Fitting a nanobody to the helices of a cellobiose PTS IIA component

How can a binder cover exposed greasy side chains while still satisfying the polar and charged groups around them? That is the problem on this helical face of the IIA component of a cellobiose-specific phosphotransferase system (PTS) from Eubacteriales. Nothing here was measured: every structure and outcome is a computed prediction.

The target sequence is: MEMNEMVIFGIISNAGNARGFAYEAIEAAEKSEFEKADALLKEGHEAIGEAHKFQTEMIHAEAQGNHIEFNIILVHAQDHLMTAMSELNMAEKFIKLYRKMEEKCGGSK

The starting nanobody is: QVQLVESGGGLVQPGRSLRLSCAASGYSIRHRVMAWYRQAPGKQRELVASINSELMTLYADSVKGRFTISRDNGKNTVYLQMNSLKPEDTAVYYCNVNQKKYWGQGTQVTVSS

Co-folded model of the target and the binder:
Amino acid sequence: MEMNEMVIFGIISNAGNARGFAYEAIEAAEKSEFEKADALLKEGHEAIGEAHKFQTEMIHAEAQGNHIEFNIILVHAQDHLMTAMSELNMAEKFIKLYRKMEEKCGGSK
Amino acid sequence: QVQLVESGGGLVQPGRSLRLSCAASGYSIRHRVMAWYRQAPGKQRELVASINSELMTLYADSVKGRFTISRDNGKNTVYLQMNSLKPEDTAVYYCNVNQKKYWGQGTQVTVSS
Repeated sequence: MEMNEMVIFGIISNAGNARGFAYEAIEAAEKSEFEKADALLKEGHEAIGEAHKFQTEMIHAEAQGNHIEFNIILVHAQDHLMTAMSELNMAEKFIKLYRKMEEKCGGSK
Repeated sequence: QVQLVESGGGLVQPGRSLRLSCAASGYSIRHRVMAWYRQAPGKQRELVASINSELMTLYADSVKGRFTISRDNGKNTVYLQMNSLKPEDTAVYYCNVNQKKYWGQGTQVTVSS
């Protein structure tokens, strides 16, 4: 198993996990389950952190002279990470909106 | 409480098959990377196979084509189908969640004549 395969798998997988948690958090907020939404957002941030660890491993290997072959699949993995981060940030905004709606409409439960 | 319980290990002859199961409780595997690791006596624990929530898989070169990882999110369970077993596959097999965060107790697989 090559270092590039492990890095690509790790980044894509953790970015995908973060995305999954982001959308589940929004769904929880839609149902006014705000504690659940907050917990799911926390899981999303942890997944982003795990993806970054693979980037750090790659940077350390390159700095030590262990050249990592750069290719289009690795670039694609970075796109997964960046879009997942953006979606997680947007999920935070949607949850804030749902809280505000609950506060303004909170007598109708 | 998070708990991973491996099962399905045993003693088998070379060329035979085993299917390992890892049942998770107290923790949903739905959005997680699930993996099987193995450790032979006196050796470091090594990755055997991984599967993510999108069903992407990664295999150690030594098991490619012989082992298949799969998952059933409805049963909160991950599997390892091990075909064409060799003596070199003898090890304790561990289920893992989230890239080493949670581990099971392991199940022994012994491949011997």

Numbering runs sequentially along each chain, with no antibody scheme. Target F9 and F21 offer aromatic rings, S13 and N17 offer hydrogen bonds, and E5, E24 and E43 bring negative charge. Swaps always name binder residues, and the partners they touch belong to the target. Each variant is compared with the baseline, the best design so far.

What does R32D + S50N + N52W + Y59F do? R32 rests on target F21 and forms a salt bridge with E43, S50 touches F9, N52 hydrogen-bonds to S13, and Y59 grazes M1.

Result: The modelled interaction gets much weaker, and no reliable pose emerges. An acid facing target E43 and a bulky tryptophan against S13 are both plausible causes.

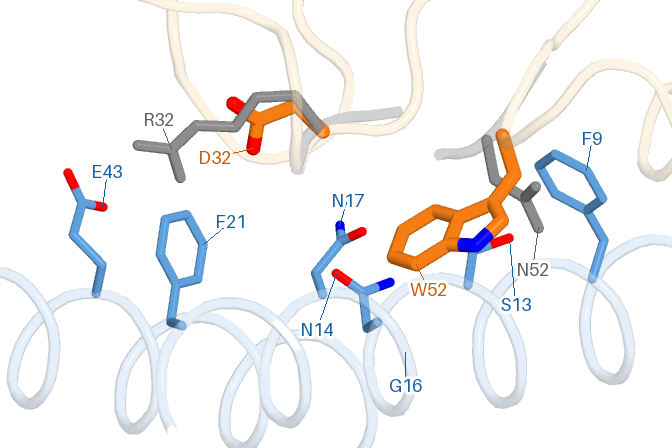
N52W and R32D near target S13, F21 and E43, with old side chains gray, new ones orange and target residues blue. Each close-up shows one of several predicted models, with close polar atoms joined by dashes; only those that persist from model to model count as bonds in the text.

How about R32T + I51L? This replaces the arginine that reaches target F21 and E43, and an isoleucine that only brushes F9.

Result: The pair is predicted to weaken binding. The backbone of T32 bonds to target N17, L51 stays marginal, and binder K101 picks up E43. These contacts may not repay the loss of arginine's, though the leucine could also matter.

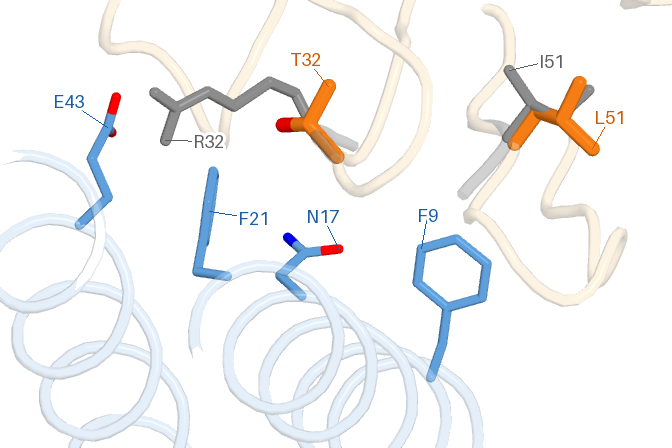
R32T and I51L with target F9, N17, F21 and E43.

What follows from V33N + S53I + Y59H? V33 lies against target F9, while S53 and Y59 skim N17 and M1.

Result: These swaps are predicted to be very damaging, leaving the binder's placement uncertain. A polar amide may suit the ring of target F9 poorly, as may a greasy isoleucine the surroundings of N17.

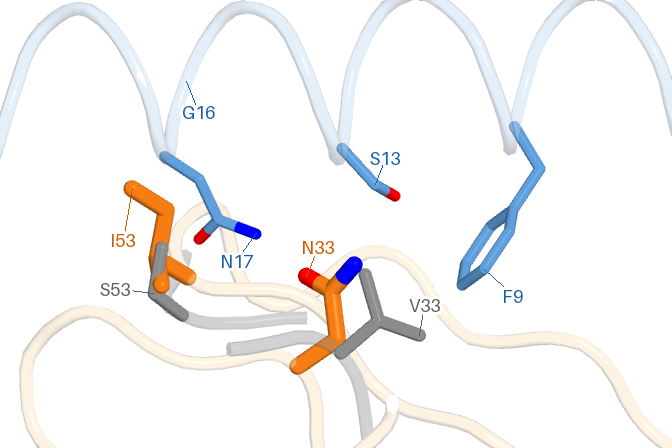
V33N and S53I with target F9, S13, G16 and N17.

How does H31F + L58F fare? H31 covers target G20 and E24, hydrogen-bonding to E24 and, through its backbone, to N17. L58 lies across M1, E5 and F9.

Result: Predicted binding weakens, with no dependable pose. Phenylalanine cannot keep histidine's side-chain hydrogen bond, and either rigid ring might fit badly.

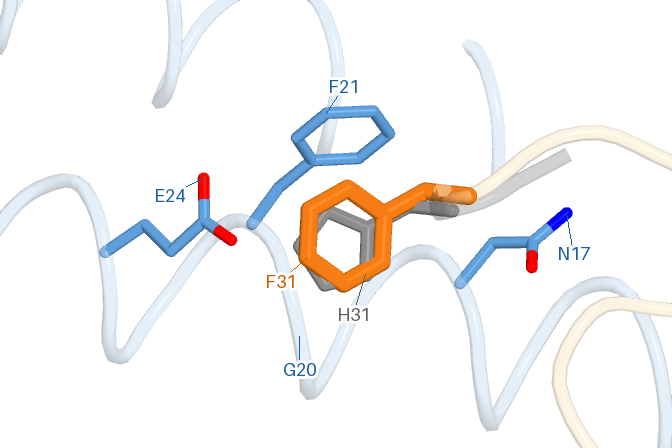
H31F with target N17, G20, F21 and E24.

And R32S + L58S? Small hydroxyl side chains replace the arginine on target F21 and E43 and the leucine on M1, E5 and F9.

Result: The modelled interaction gets weaker and the pose is unresolved. The serines probably leave both target rings less well covered.

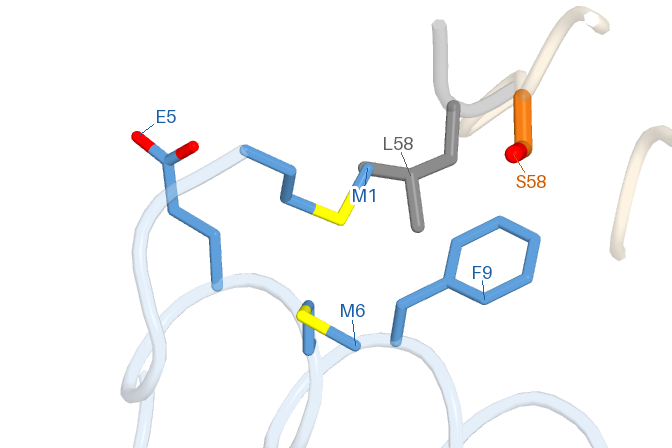
L58S with target M1, E5, M6 and F9.

What about R32T + V33I + S53N? R32 holds target F21 and E43, V33 meets F9, and S53 hardly reaches N17.

Result: This variant is predicted to strengthen binding and becomes the baseline. I33 spans target F9 and S13, N53 bonds to the backbone of G16, and the backbone of T32 bonds to N17. Binder Y27 and H31 gain hydrogen bonds to target E43 and the G20 backbone. Since R32T also appeared in a weaker variant, the slightly longer side chains at 33 and 53 may supply the gain.

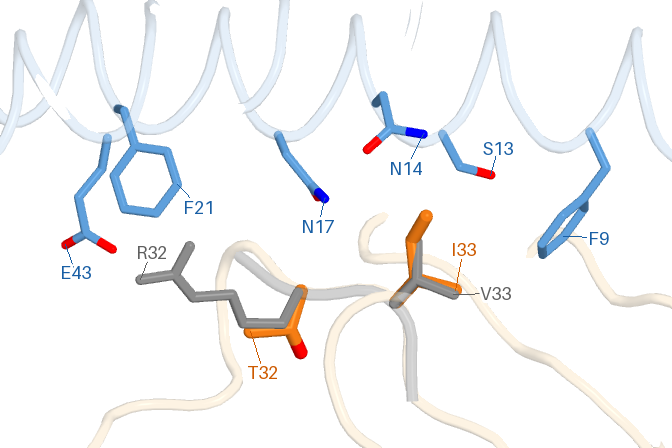
V33I and R32T with target F9, S13, N17, F21 and E43.

Where does H31D + I33G + E54R lead? H31 now sits on target G20 and F21, bonding to E24 and the G20 backbone. I33 covers F9 and S13, and E54 grazes H80.

Result: Predicted binding is far weaker, and no pose can be trusted. Aspartate may repel target E24, glycine offers F9 no side chain, and arginine may repel R19.

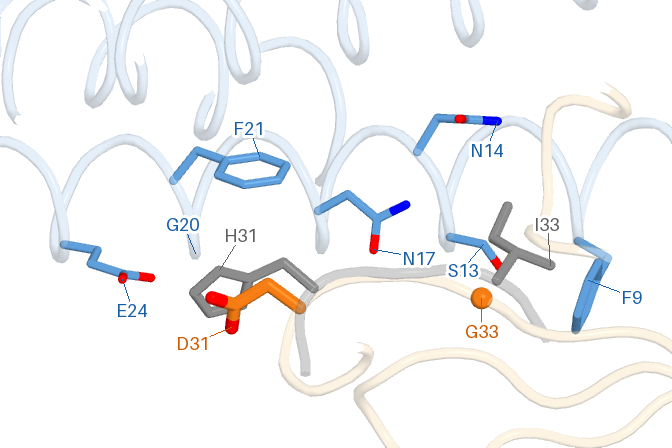
H31D and I33G with target F9, S13, G20, F21 and E24.

What happens with H31I + Y59F? H31 has its hydrogen bonds to target G20 and E24 and its contact with F21, while Y59 is at the fringe of M1.

Result: The pair is predicted to be tolerated, with no real change, so the baseline stays. I31 nestles against target N17, G20, F21 and E24, and F59 remains peripheral. Binder E54 pairs with target R19, but Y27 and T32 lose their hydrogen bonds and binder D61 nears the like-charged target E5. Gains and losses seem to cancel.

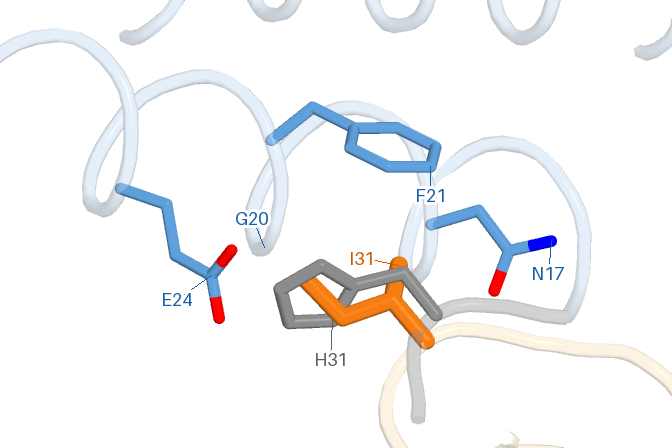
H31I with target N17, G20, F21 and E24.

How does R30K + Y59F + Q99P compare? R30 forms a salt bridge with target E24, Y59 brushes M1, and Q99 bonds to N14 and leans on target F54.

Result: The modelled interaction gets weaker. K30 keeps the salt bridge and F59 changes little, but P99 finds no lasting partner. Binder H31 trades its bond to target G20 for packing on E24. Losing glutamine's contacts without replacement is a likely cost.

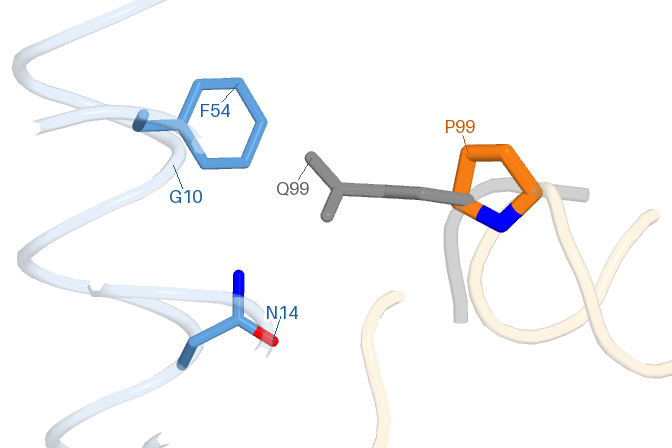
Q99P with target G10, N14 and F54.

What does H31I + K101D bring? H31 again starts on target G20, F21 and E24, and K101 just reaches E46.

Result: The combination is predicted to be advantageous and is the new baseline. The contact changes seen with H31I + Y59F recur, and binder K100 also forms a salt bridge with target E43. D101 itself holds nothing steadily. The comparison points to K101D, perhaps acting through its neighbor K100, although the two variants also differ at 59.

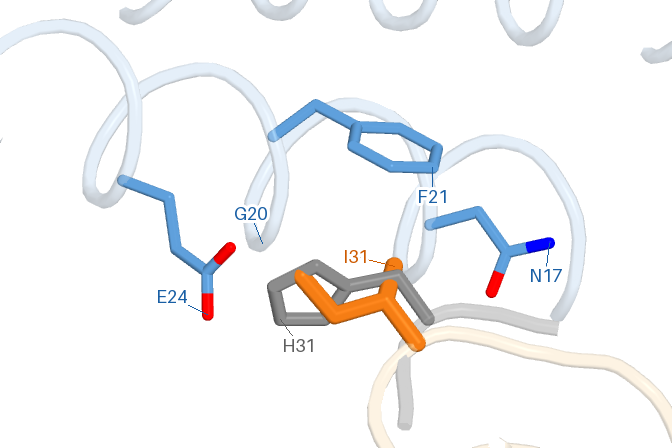
H31I against target N17, G20, F21 and E24.

What is the effect of I31N + T32R + N53S + Q99E? I31 covers target N17, G20, F21 and E24, T32 skims N17, N53 bonds to the G16 backbone, and Q99 bonds to N14.

Result: The set is predicted to weaken binding. N31 bonds to target N17 and E24, and R32 regains F21 and E43, but S53 and E99 lose the hydrogen bonds at their positions. Those losses, with less greasy surface at 31, may outweigh the restored salt bridge.

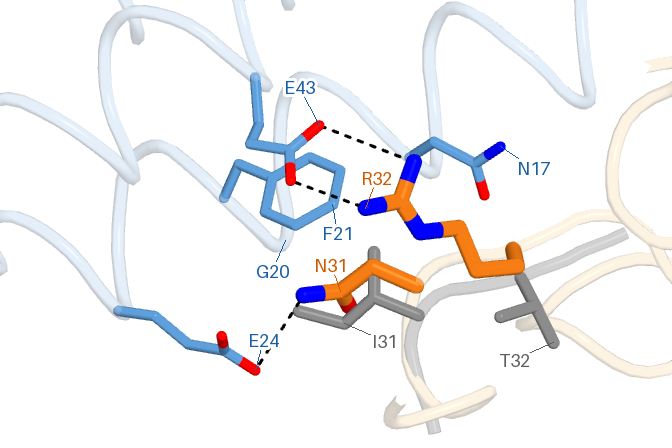
I31N and T32R with target N17, G20, F21, E24 and E43.

How about I31V + E54P + L58Y? I31 fills the patch around target G20, E54 pairs with R19, and L58 covers M1, E5 and F9.

Result: The modelled interaction gets far weaker, with no convincing pose. Proline removes a salt bridge and constrains CDR2, which may matter, but the smaller valine and larger tyrosine are suspects too.

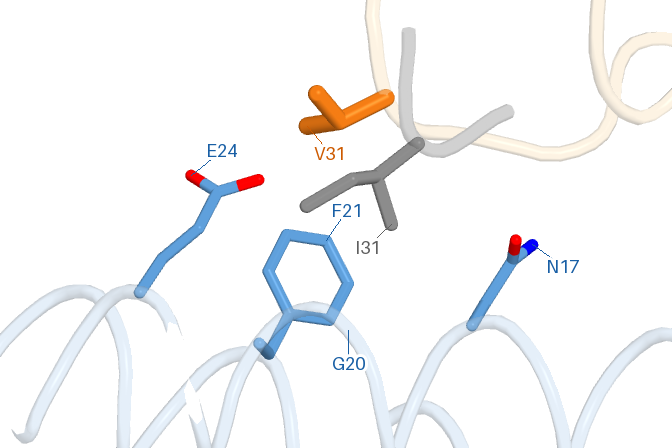
I31V with target N17, G20, F21 and E24.

What comes of I31N + T32Y + M34L + Q99G? I31 lies over target N17, G20, F21 and E24, T32 grazes N17, M34 has no regular partner, and Q99 bonds to N14.

Result: Predicted binding weakens sharply, and the binder shifts. Y32 takes over the patch I31 held and adds hydrogen bonds there, N31 moves to target R19, and L34 and G99 make no stable contact. Despite some new contacts, binder R30, S50 and N53 lose their holds on target E24, F9 and G16. The tyrosine may fit locally at the expense of the wider interface.

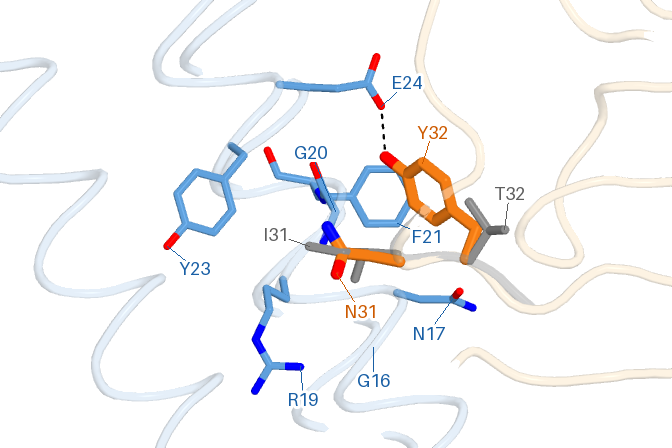
I31N and T32Y near target N17, R19, G20, F21 and E24, with the old binder laid onto the variant's pose.

How does N53S + E54K + M56L + L58W fare? N53 bonds to the target's G16 backbone, E54 pairs with R19, M56 touches F9 and I12, and L58 rests on M1, E5 and F9.

Result: This variant is predicted to be damaging. W58 spreads over target E2, E5, M6 and F9, and binder Y27 and N98 gain bonds to target E43 and N17. However, the links to G16, R19 and I12 vanish, and a broader ring apparently cannot make up for them.

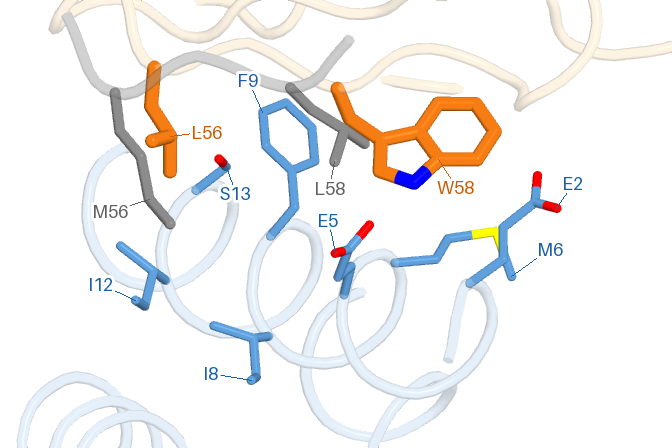
L58W and M56L with target E2, E5, M6, F9 and I12.

What about R30K + Y59F + N98Q + Q99P? R30 pairs with target E24, Y59 skims M1, N98 has no consistent partner, and Q99 bonds to N14.

Result: The modelled interaction gets stronger, making this the baseline. K30 keeps target E24, F59 and Q98 lightly touch M1 and N17, and the T32 backbone bonds to N17 again. P99 now lies against target F21, a good nonpolar match. Three of these swaps weakened predicted binding earlier, so N98Q, the intervening H31I + K101D, or both may help seat the proline.

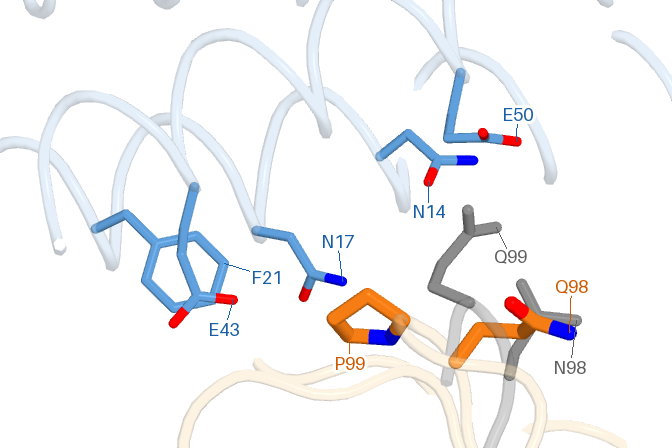
Q99P and N98Q with target N14, N17, F21 and E43.

What does I31W + I33P + M56F + L58F do? I31 occupies the target's G20 patch, I33 touches F9, S13 and N14, M56 meets F9 and I12, and L58 spans M1, E5 and F9.

Result: The swaps are predicted to weaken binding greatly, and the pose becomes doubtful. Three aromatic rings may crowd the interface, while proline may distort CDR1.

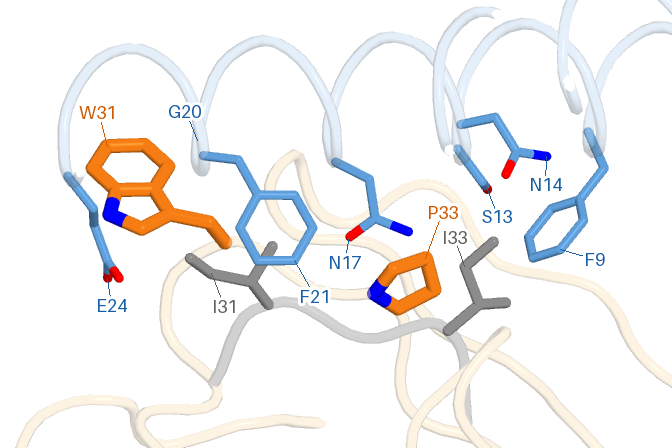
I31W and I33P with target F9, S13, G20, F21 and E24.

And T32S + S50D? T32 bonds through its backbone to target N17, and S50 sits against F9.

Result: The pair is predicted to be highly damaging, with no credible pose. Serine could keep a backbone bond, so suspicion falls more on burying aspartate's charge against target F9, though neither swap is tested alone.

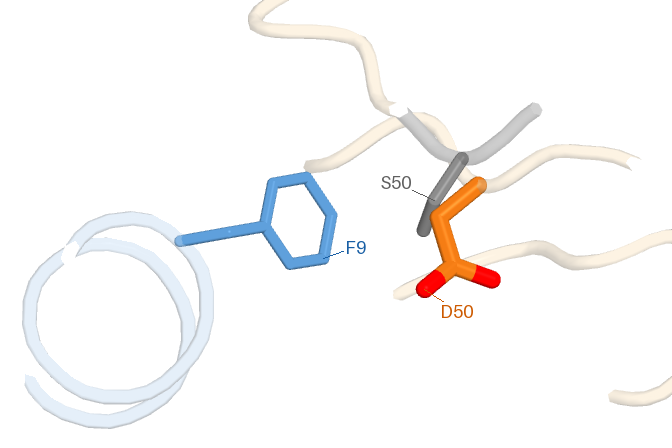
S50D beside target F9.

The best design carries R30K + H31I + R32T + V33I + S53N + Y59F + N98Q + Q99P + K101D. It has a confidently modelled interface and is predicted to bind far more strongly than the start.

Its sequence is: QVQLVESGGGLVQPGRSLRLSCAASGYSIKITIMAWYRQAPGKQRELVASINNELMTLFADSVKGRFTISRDNGKNTVYLQMNSLKPEDTAVYYCNVQPKDYWGQGTQVTVSS

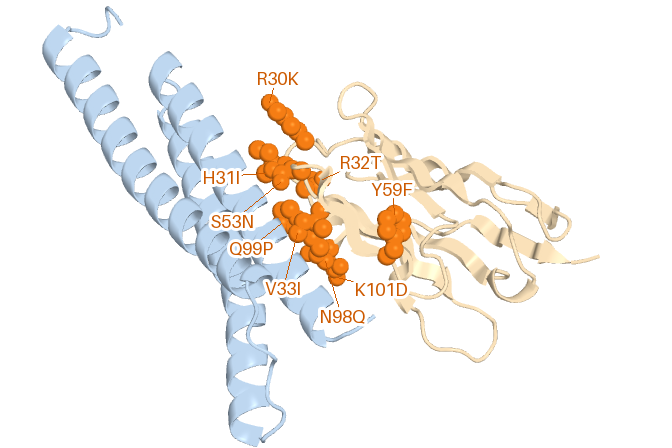
The whole final complex, with the target pale blue, the binder pale orange and side chains that differ from the start as orange spheres.

So what does this target want? The predictions favor moderately sized nonpolar side chains over its two rings: binder I33, M56 and L58 around target F9, alongside a small neutral S50, and binder I31 and P99 on target F21. Between these patches they favor hydrogen bonds, from binder N52 to target S13, N53 to the G16 backbone, and the T32 backbone to N17. Around the edge they favor complementary charges: binder K30 with target E24, E54 with R19, K64 with E5, and K100 with E43 and E46.

They disfavor variants with aromatics at binder 31 or 58, larger polar groups at 50, an acid at 31 or 32, loss of the acid at 54, or loss of the greasy side chain at 33. Because swaps always come in groups, these are patterns and not verdicts on single residues, and as R32T and Q99P show, the same swap can belong to a weaker or a stronger predicted binder depending on its company.